The target was a bacterial PIN domain-containing protein.

Target sequence: MYSFDASSMIHAWDNYPPENKHFDSLWEWFSNKMQSKEFVISKKAFEEVSHKIPECGTWLQDNNIKIYDLTSKSILRAKDIKALLGIIEEEYTKGVGENDLFIIAIAQELGTTLVTEEGRQGVLPALKSNYKIPAVCNMASVGVENCNFLNLLK

Starting nanobody, numbered sequentially along the chain: QVKLQQSGGGLVQPGGSLRLSCAASESVSGLVAMGWYRQAPGNQRELVATIIPDVFTGYADSVKGRFTISRDNAKNTVYLQMNNLEPGDTAVYYCNLLVKVGPRIHYDYWGQGTQVTVSS

Modelled complex:
Amino acid sequence: MYSFDASSMIHAWDNYPPENKHFDSLWEWFSNKMQSKEFVISKKAFEEVSHKIPECGTWLQDNNIKIYDLTSKSILRAKDIKALLGIIEEEYTKGVGENDLFIIAIAQELGTTLVTEEGRQGVLPALKSNYKIPAVCNMASVGVENCNFLNLLK
Amino acid sequence: QVKLQQSGGGLVQPGGSLRLSCAASESVSGLVAMGWYRQAPGNQRELVATIIPDVFTGYADSVKGRFTISRDNAKNTVYLQMNNLEPGDTAVYYCNLLVKVGPRIHYDYWGQGTQVTVSS
């Protein structure tokens, strides 16, 4: 089962626009995976997609993507991840933000592979608060499998 | 400016096979898809097959299992292998390259067209 962040959906929508006939079969495949609940999304990621590209949000709803909201458990998981990164109060830096923490925590709770277009950091930053989504997911104490959109298609 | 040169096509009996080729004059920066469209008289141009380089292939329902799209990157060439041809496959076939030139802005390059006629 795969869950999407906003970056992965926006990347797909921008590069492979559904209105172009070249991509009809790609989006049919994607729709089938959403209807079978193999592809899901967090409410936080869905809201970000819908804000940035309303047509993409409508398309996801029309294709019945399963949307997972925060639970008390995923809120606690996000708080634990925030602490691991050394982020105190609202002192976010260049790495993951609050919504990213919730998206990661929901993927951790569900045991999904998180699909993200955020860059992999070959040399990890000195400060963990500068870790991007893939680096945070790859921490042993977080343990969320992750890939980008093209790797998902393979 | 990129030019697309098509070859192949012609007259074939039902159940026969043809291979279409489309060569680009140079490699194309920003390429996101290559494909084949067809247009029969009185109809709109329809997509037959598409390839997203190194990732995905797609086909119209009417040609699935009979047609195969492929490419040769070294020759900047895309092919359409058409097997078990039917009279309904009679059309002018156009190759197309789809290029991303900006955020949500794409440009089509079209070949000159190749007639395929399936008749007994």

All structures and outcomes below were computed rather than measured, with effects judged at the predicted binding interface.

The first candidate carried D54G in CDR2, where the binder's Asp54 only grazed the target's Lys154. Its predicted effect on binding was a probable wash. Glycine made marginal contact with the target's Leu150, and the aspartate appeared to have contributed little. The parent sequence was retained.

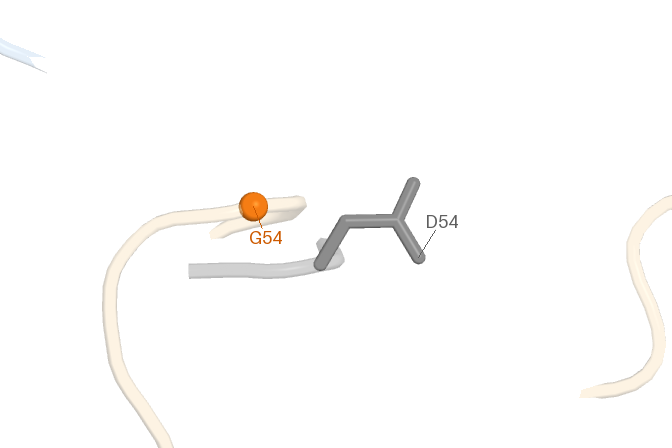
D54G is shown with no target residue near enough to draw, in the close-up scheme of gray for the old side chain, orange for the new and blue for the target. Each close-up shows one of several predicted models, with close polar atoms joined by dashes; the description keeps to bonds found in a majority of the models.

R104L replaced a CDR3 arginine that lay against the target's Trp13 and Asp14, hydrogen-bonded to the Trp13 backbone and formed a salt bridge with Glu19. Taken alone, the variant was predicted to bind more tightly, and it became the parent sequence. Leu104 packed against the target's Asp14 and Ile53, and its backbone hydrogen-bonded to Asp14. The binder's Lys100 gained a salt bridge with Asp14, while Lys100 and His106 lost hydrogen bonds to the target's Asn15. The benefit may have come from this resettling of the loop more than from leucine itself.

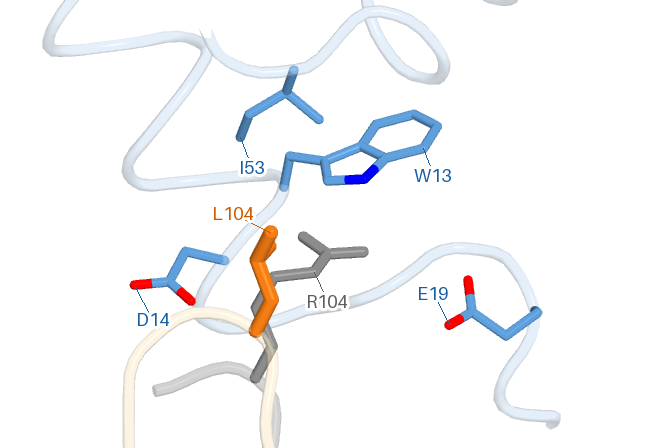
R104L is shown with target residues Trp13, Asp14, Glu19 and Ile53.

V32F enlarged a CDR1 residue at the edge of contact with the target's Asn15, Tyr16 and Phe23. It yielded a much looser binder in the model and was dropped. Phe32 found no consistent partner, and the binder's Ala33 and Val55 lost packing against the target's Phe23 and Leu153, respectively. The ring was probably too bulky for this site.

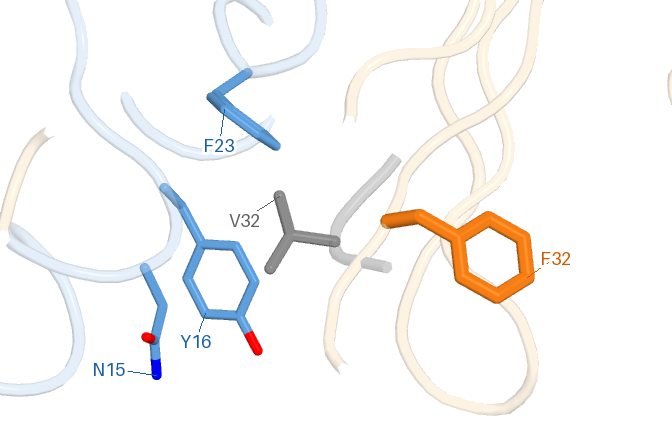
V32F is shown with target residues Asn15, Tyr16 and Phe23.

M34G+L98G removed two side chains: Met34 in CDR1 had skimmed the target's His22, and Leu98 in CDR3 had packed against Asn20, His22 and Phe23. With both swapped in, the binder ended up far weaker by prediction, and the pair was discarded. No reliable binding arrangement emerged. Lost packing or a destabilized nanobody fold could have been responsible, and the two mutations could not be separated.

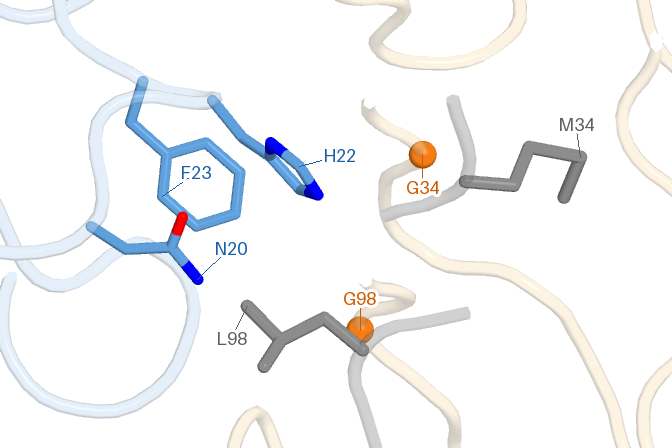
M34G+L98G is shown with target residues Asn20, His22 and Phe23.

T50N+N96I changed Thr50 in CDR2 and Asn96 in CDR3, both hydrogen-bonded to the target's His22, with Thr50 also packed against it. The modelled complex seemed far more loosely bound, so the parent sequence stood. The binder could not be placed with confidence. Disturbing the histidine's polar surroundings was a plausible cause, though neither mutation could be blamed individually.

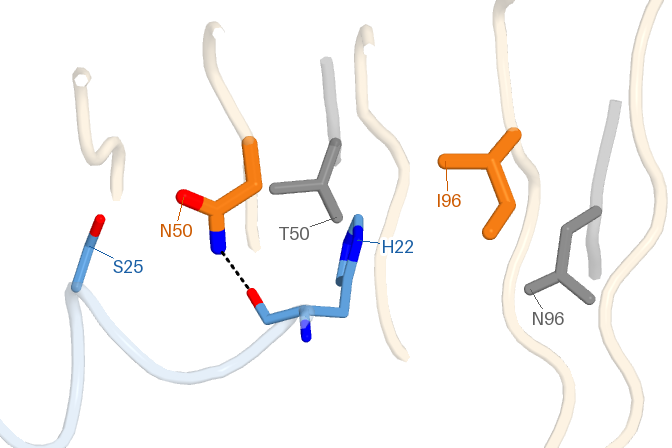
T50N+N96I is shown with target residues His22 and Ser25.

F56Y added a hydroxyl to a CDR2 ring that rested on the target's helical Ser25 and Leu26. The computed effect was probably neutral, and the mutation was not kept. Tyr56 retained the Ser25 contact but not the Leu26 contact, suggesting that either aromatic ring served and the hydroxyl added nothing.

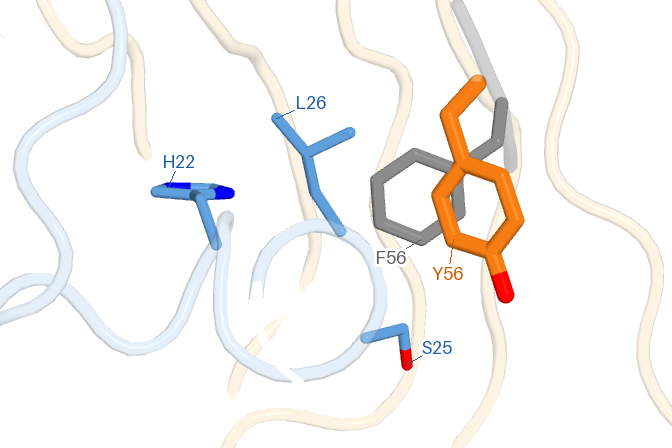
F56Y is shown with target residues His22, Ser25 and Leu26.

G35T introduced a side chain where CDR1 passed just within reach of the target's His22. On its own, this variant was expected to bind far less tightly than the parent sequence and was rejected. The model gave no dependable placement, perhaps because the branched threonine crowded the space occupied by the histidine.

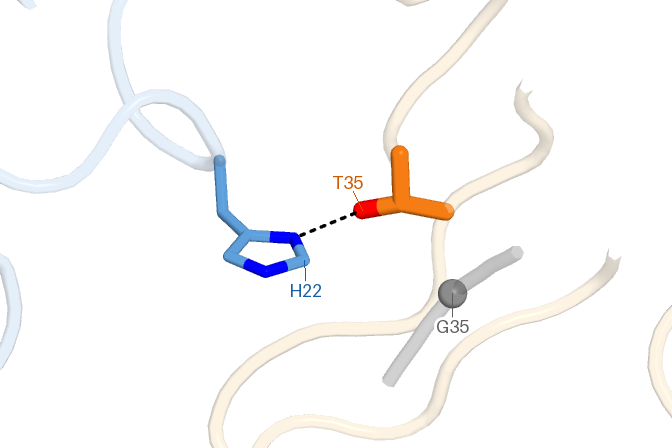
G35T is shown with target residue His22.

P53E replaced a CDR2 proline that had no persistent target contact. It yielded a much tighter predicted binder and became the parent sequence. Glu53 hydrogen-bonded to the target's loop residue Tyr16 and packed against both Tyr16 and Leu150. The binder's Tyr37, Val55 and Phe56 also gained packing against the target's His22, Lys154 and Trp29, respectively. Glutamate apparently had the length and polar tip to reach the tyrosine, and removing proline may have let CDR2 settle closer.

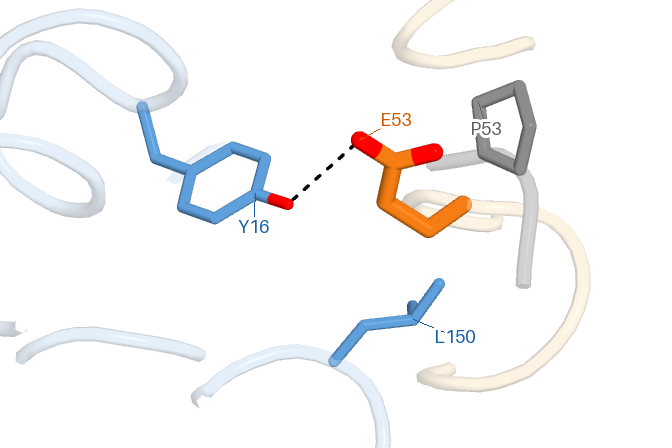
P53E is shown with target residues Tyr16 and Leu150.

V55Y+K100H altered Val55 in CDR2, which lay against the target's Leu153 and Lys154, and Lys100 in CDR3, which contacted Asn15 and formed a salt bridge with Asp14. With this pair, predicted binding ended up much like that of the parent sequence, which was retained. Tyr55 packed against the target's Leu150 and Lys154, while His100 stayed against Asp14 and Asn15 and hydrogen-bonded to Asp14. Comparable contacts seemed to have replaced the old ones, although opposing effects could have cancelled.

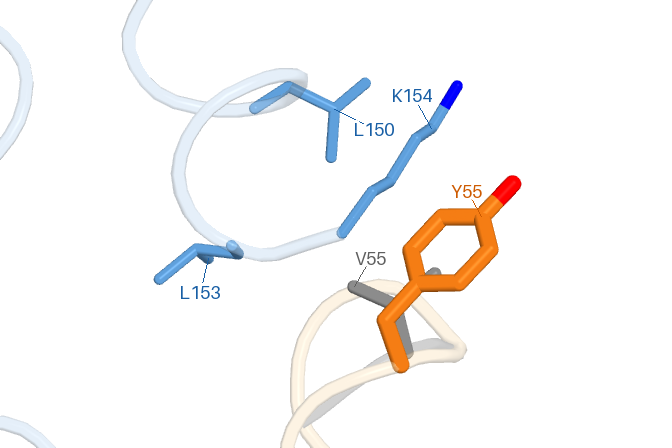
V55Y is shown with target residues Leu150, Leu153 and Lys154.

Y59D+L98K changed Tyr59 in CDR2, only faintly in contact with the target's Ser25, and Leu98, packed against His22 and Phe23. The modelled complex seemed just as tightly bound, and the pair was not adopted. Asp59 had no lasting contact, whereas Lys98 preserved the packing, presumably through its hydrocarbon stem. The target's His22 lost its hydrogen bond with the binder's Asn96 but gained one with Tyr37, which may have compensated.

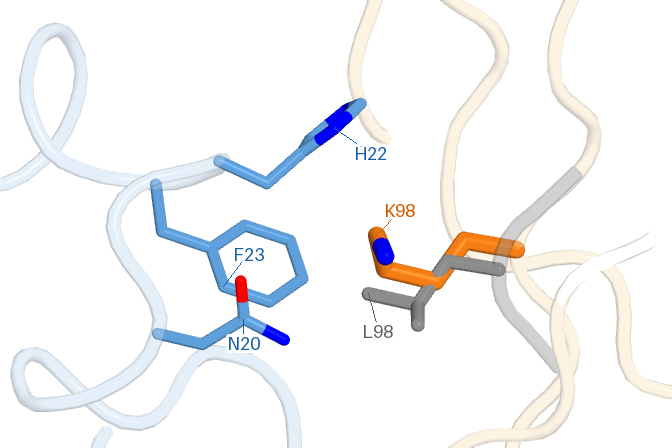
L98K is shown with target residues Asn20, His22 and Phe23.

V32T placed a polar residue of similar shape at the CDR1 position bordering the target's Asn15, Tyr16 and Phe23. The prediction was a probable wash, leaving the parent sequence unchanged. Thr32 packed against Tyr16 and Phe23. Given the phenylalanine result, size appeared to matter more here than polarity.

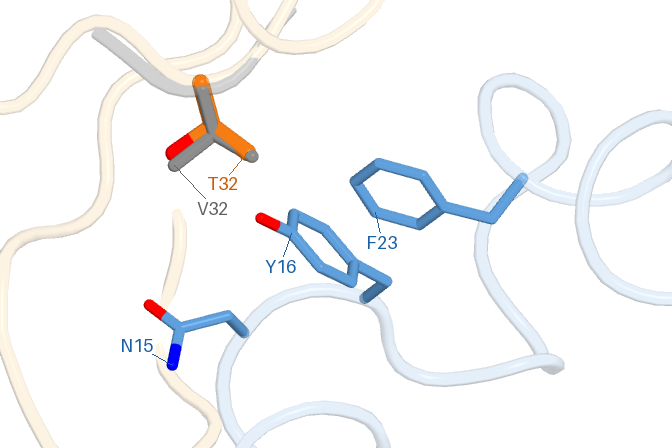
V32T is shown with target residues Asn15, Tyr16 and Phe23.

D54G+L104N combined changes at Asp54, now without a stable target contact, and Leu104, which rested on the target's Trp13 and hydrogen-bonded to Asp14 through its own backbone. This candidate was predicted to bind more tightly and became the parent sequence. Gly54 made no regular contact, Asn104 kept only the backbone hydrogen bond, and the binder's Phe56 gained packing against the target's Leu153. These contacts did not clearly explain the gain. D54G had been neutral earlier, but that was before Glu53 arrived beside it, so neither mutation could be credited alone.

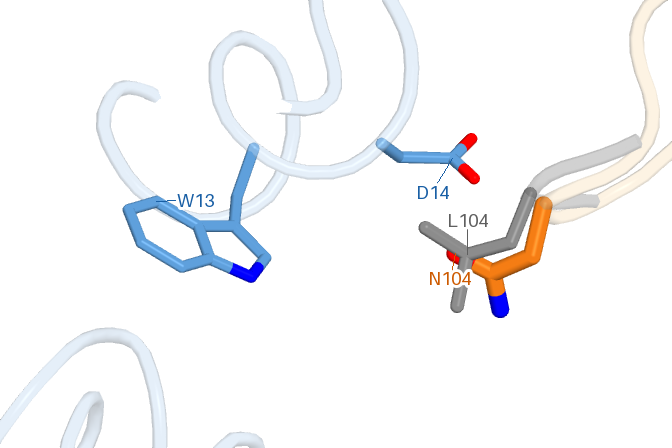
L104N is shown with target residues Trp13 and Asp14.

N104R restored the original arginine in place of an asparagine whose backbone hydrogen-bonded to the target's Asp14. It yielded a predicted binder equivalent to the parent sequence and was not kept. Arg104 contacted the target's Trp13, Asp14 and Pro17, held a backbone hydrogen bond with Asp14 and regained the Glu19 salt bridge. Meanwhile, the binder's Lys100 traded its Asp14 salt bridge for a hydrogen bond to Asn15. These exchanges may have balanced, and the preference at position 104 seemed to depend on the rest of the binder.

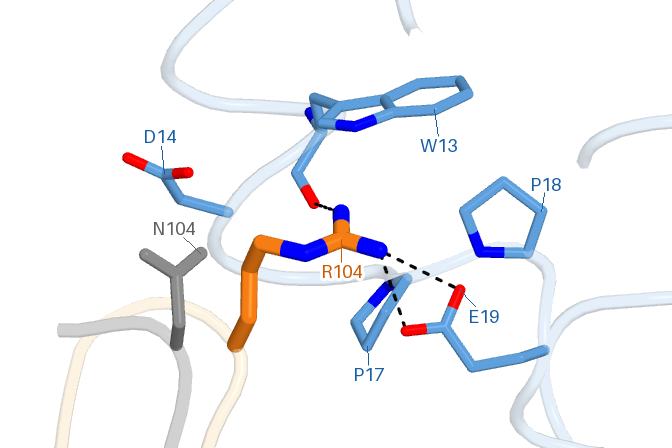
N104R is shown with target residues Trp13, Asp14, Pro17, Pro18 and Glu19.

F56P removed the CDR2 ring that now covered the target's Ser25, Leu26, Trp29 and Leu153. With proline swapped in, the binder ended up much weaker in the model, and the mutation was dropped. Pro56 scarcely reached Leu153, the binder's Ile52 lost contact with Leu26, and Glu53 lost its hold on Tyr16. Proline probably both uncovered this largely hydrophobic patch and distorted the loop.

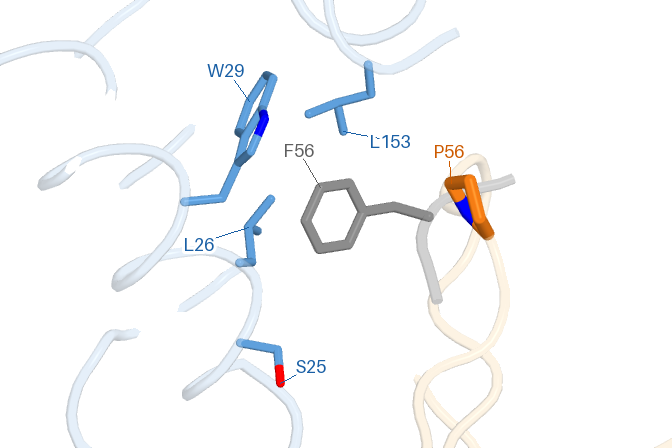
F56P is shown with target residues Ser25, Leu26, Trp29 and Leu153.

T50E substituted a longer, charged residue for the threonine that packed against and hydrogen-bonded to the target's His22. The predicted complex seemed far more loosely bound, and the parent sequence was retained. Glu50 kept both interactions, and the binder's Tyr37 and Asp108 gained hydrogen bonds to His22. However, the binder's Ala33 and framework residue Leu47 lost their packing against it, and Leu47 also left the target's Lys21. Extra hydrogen bonds apparently could not make up for a poorer fit.

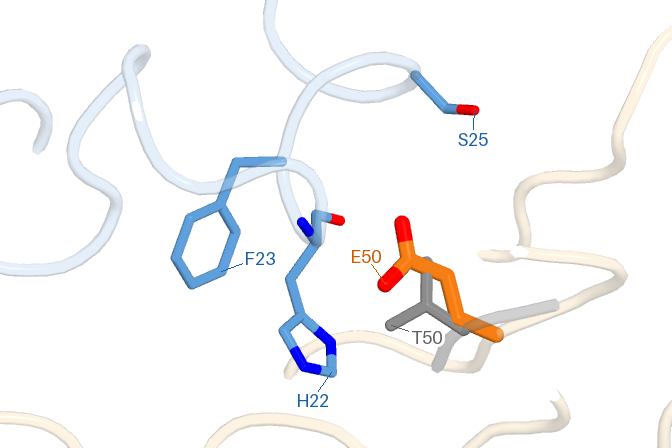
T50E is shown with target residues His22, Phe23 and Ser25.

N96L made a hydrophobic substitution at the CDR3 asparagine hydrogen-bonded to the target's His22. The computed effect was a probable impairment, and it was not carried forward. Leu96 packed against the histidine without that bond, and the binder's Tyr37 and Asp108 hydrogen-bonded to His22 instead. The binder's Ala33 and Leu47 again lost contact with it. Since the Asn96 bond had been lost without penalty in Y59D+L98K, the disrupted packing was the likelier cause.

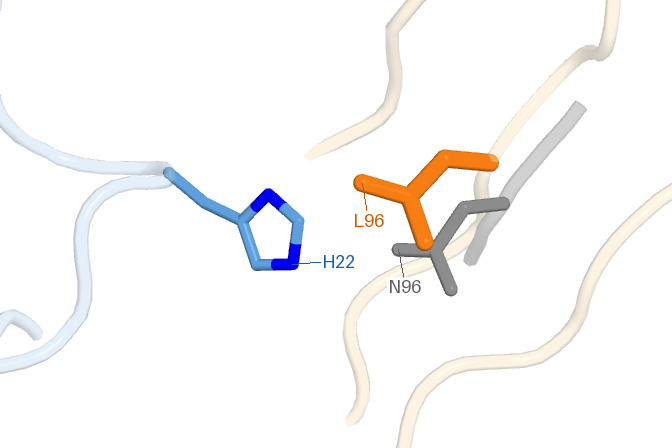
N96L is shown with target residue His22.

G35T was tested again on the current parent sequence, where Gly35 still only brushed the target's His22. The variant was expected to bind less tightly and was rejected. This time Thr35 packed against and hydrogen-bonded to His22, but the binder's Thr50 lost its hydrogen bond and Ala33 its packing there. As before, threonine seemed to take up room that the histidine needed.

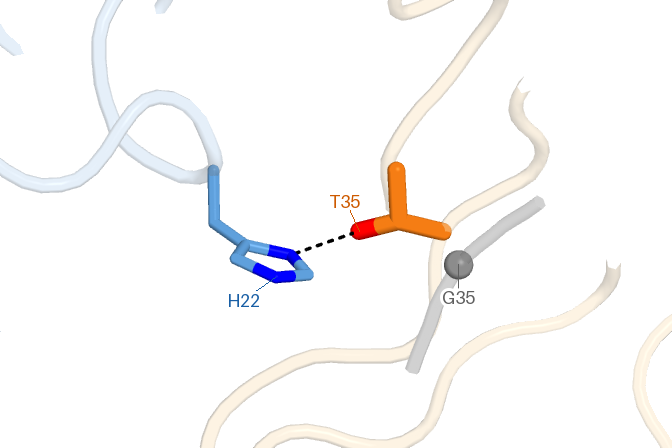
G35T is shown with target residue His22.

The best design overall carried P53E+D54G+R104N. It had a confidently modelled interface and was predicted to bind far better than the starting nanobody.

Final sequence: QVKLQQSGGGLVQPGGSLRLSCAASESVSGLVAMGWYRQAPGNQRELVATIIEGVFTGYADSVKGRFTISRDNAKNTVYLQMNNLEPGDTAVYYCNLLVKVGPNIHYDYWGQGTQVTVSS

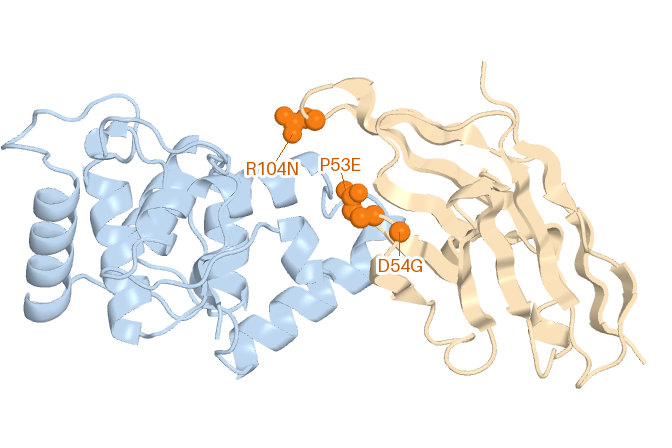
The whole final complex is shown with the target in pale blue, the binder in pale orange and the side chains that differ from the start as orange spheres.

The predictions favored a close fit around the target's His22, provided by the binder's Ala33, Leu47, Thr50, Asn96 and Leu98. This site preferred glycine at binder position 35, small polar residues at 50 and 96, and a side chain able to pack against His22 and Phe23 at 98. In CDR2, the models favored glutamate at 53 to engage the target's Tyr16 and Leu150, and an aromatic ring at 56 over the patch around Ser25, Leu26, Trp29 and Leu153. The binder's Ile52 supplied hydrophobic packing against Tyr16, Phe23 and Leu26, though it was never varied.

CDR3 met the target's Asp14, Asn15 and Pro17 through positions 100, 104 and 106 and appeared more permissive, with a polar partner for Asp14 at 100 and a backbone hydrogen bond to it from 104 recurring across variants. The predictions argued against bulk at binder position 32, proline at 56, and substitutions that disturbed the packing around the target's His22, even when they added hydrogen bonds.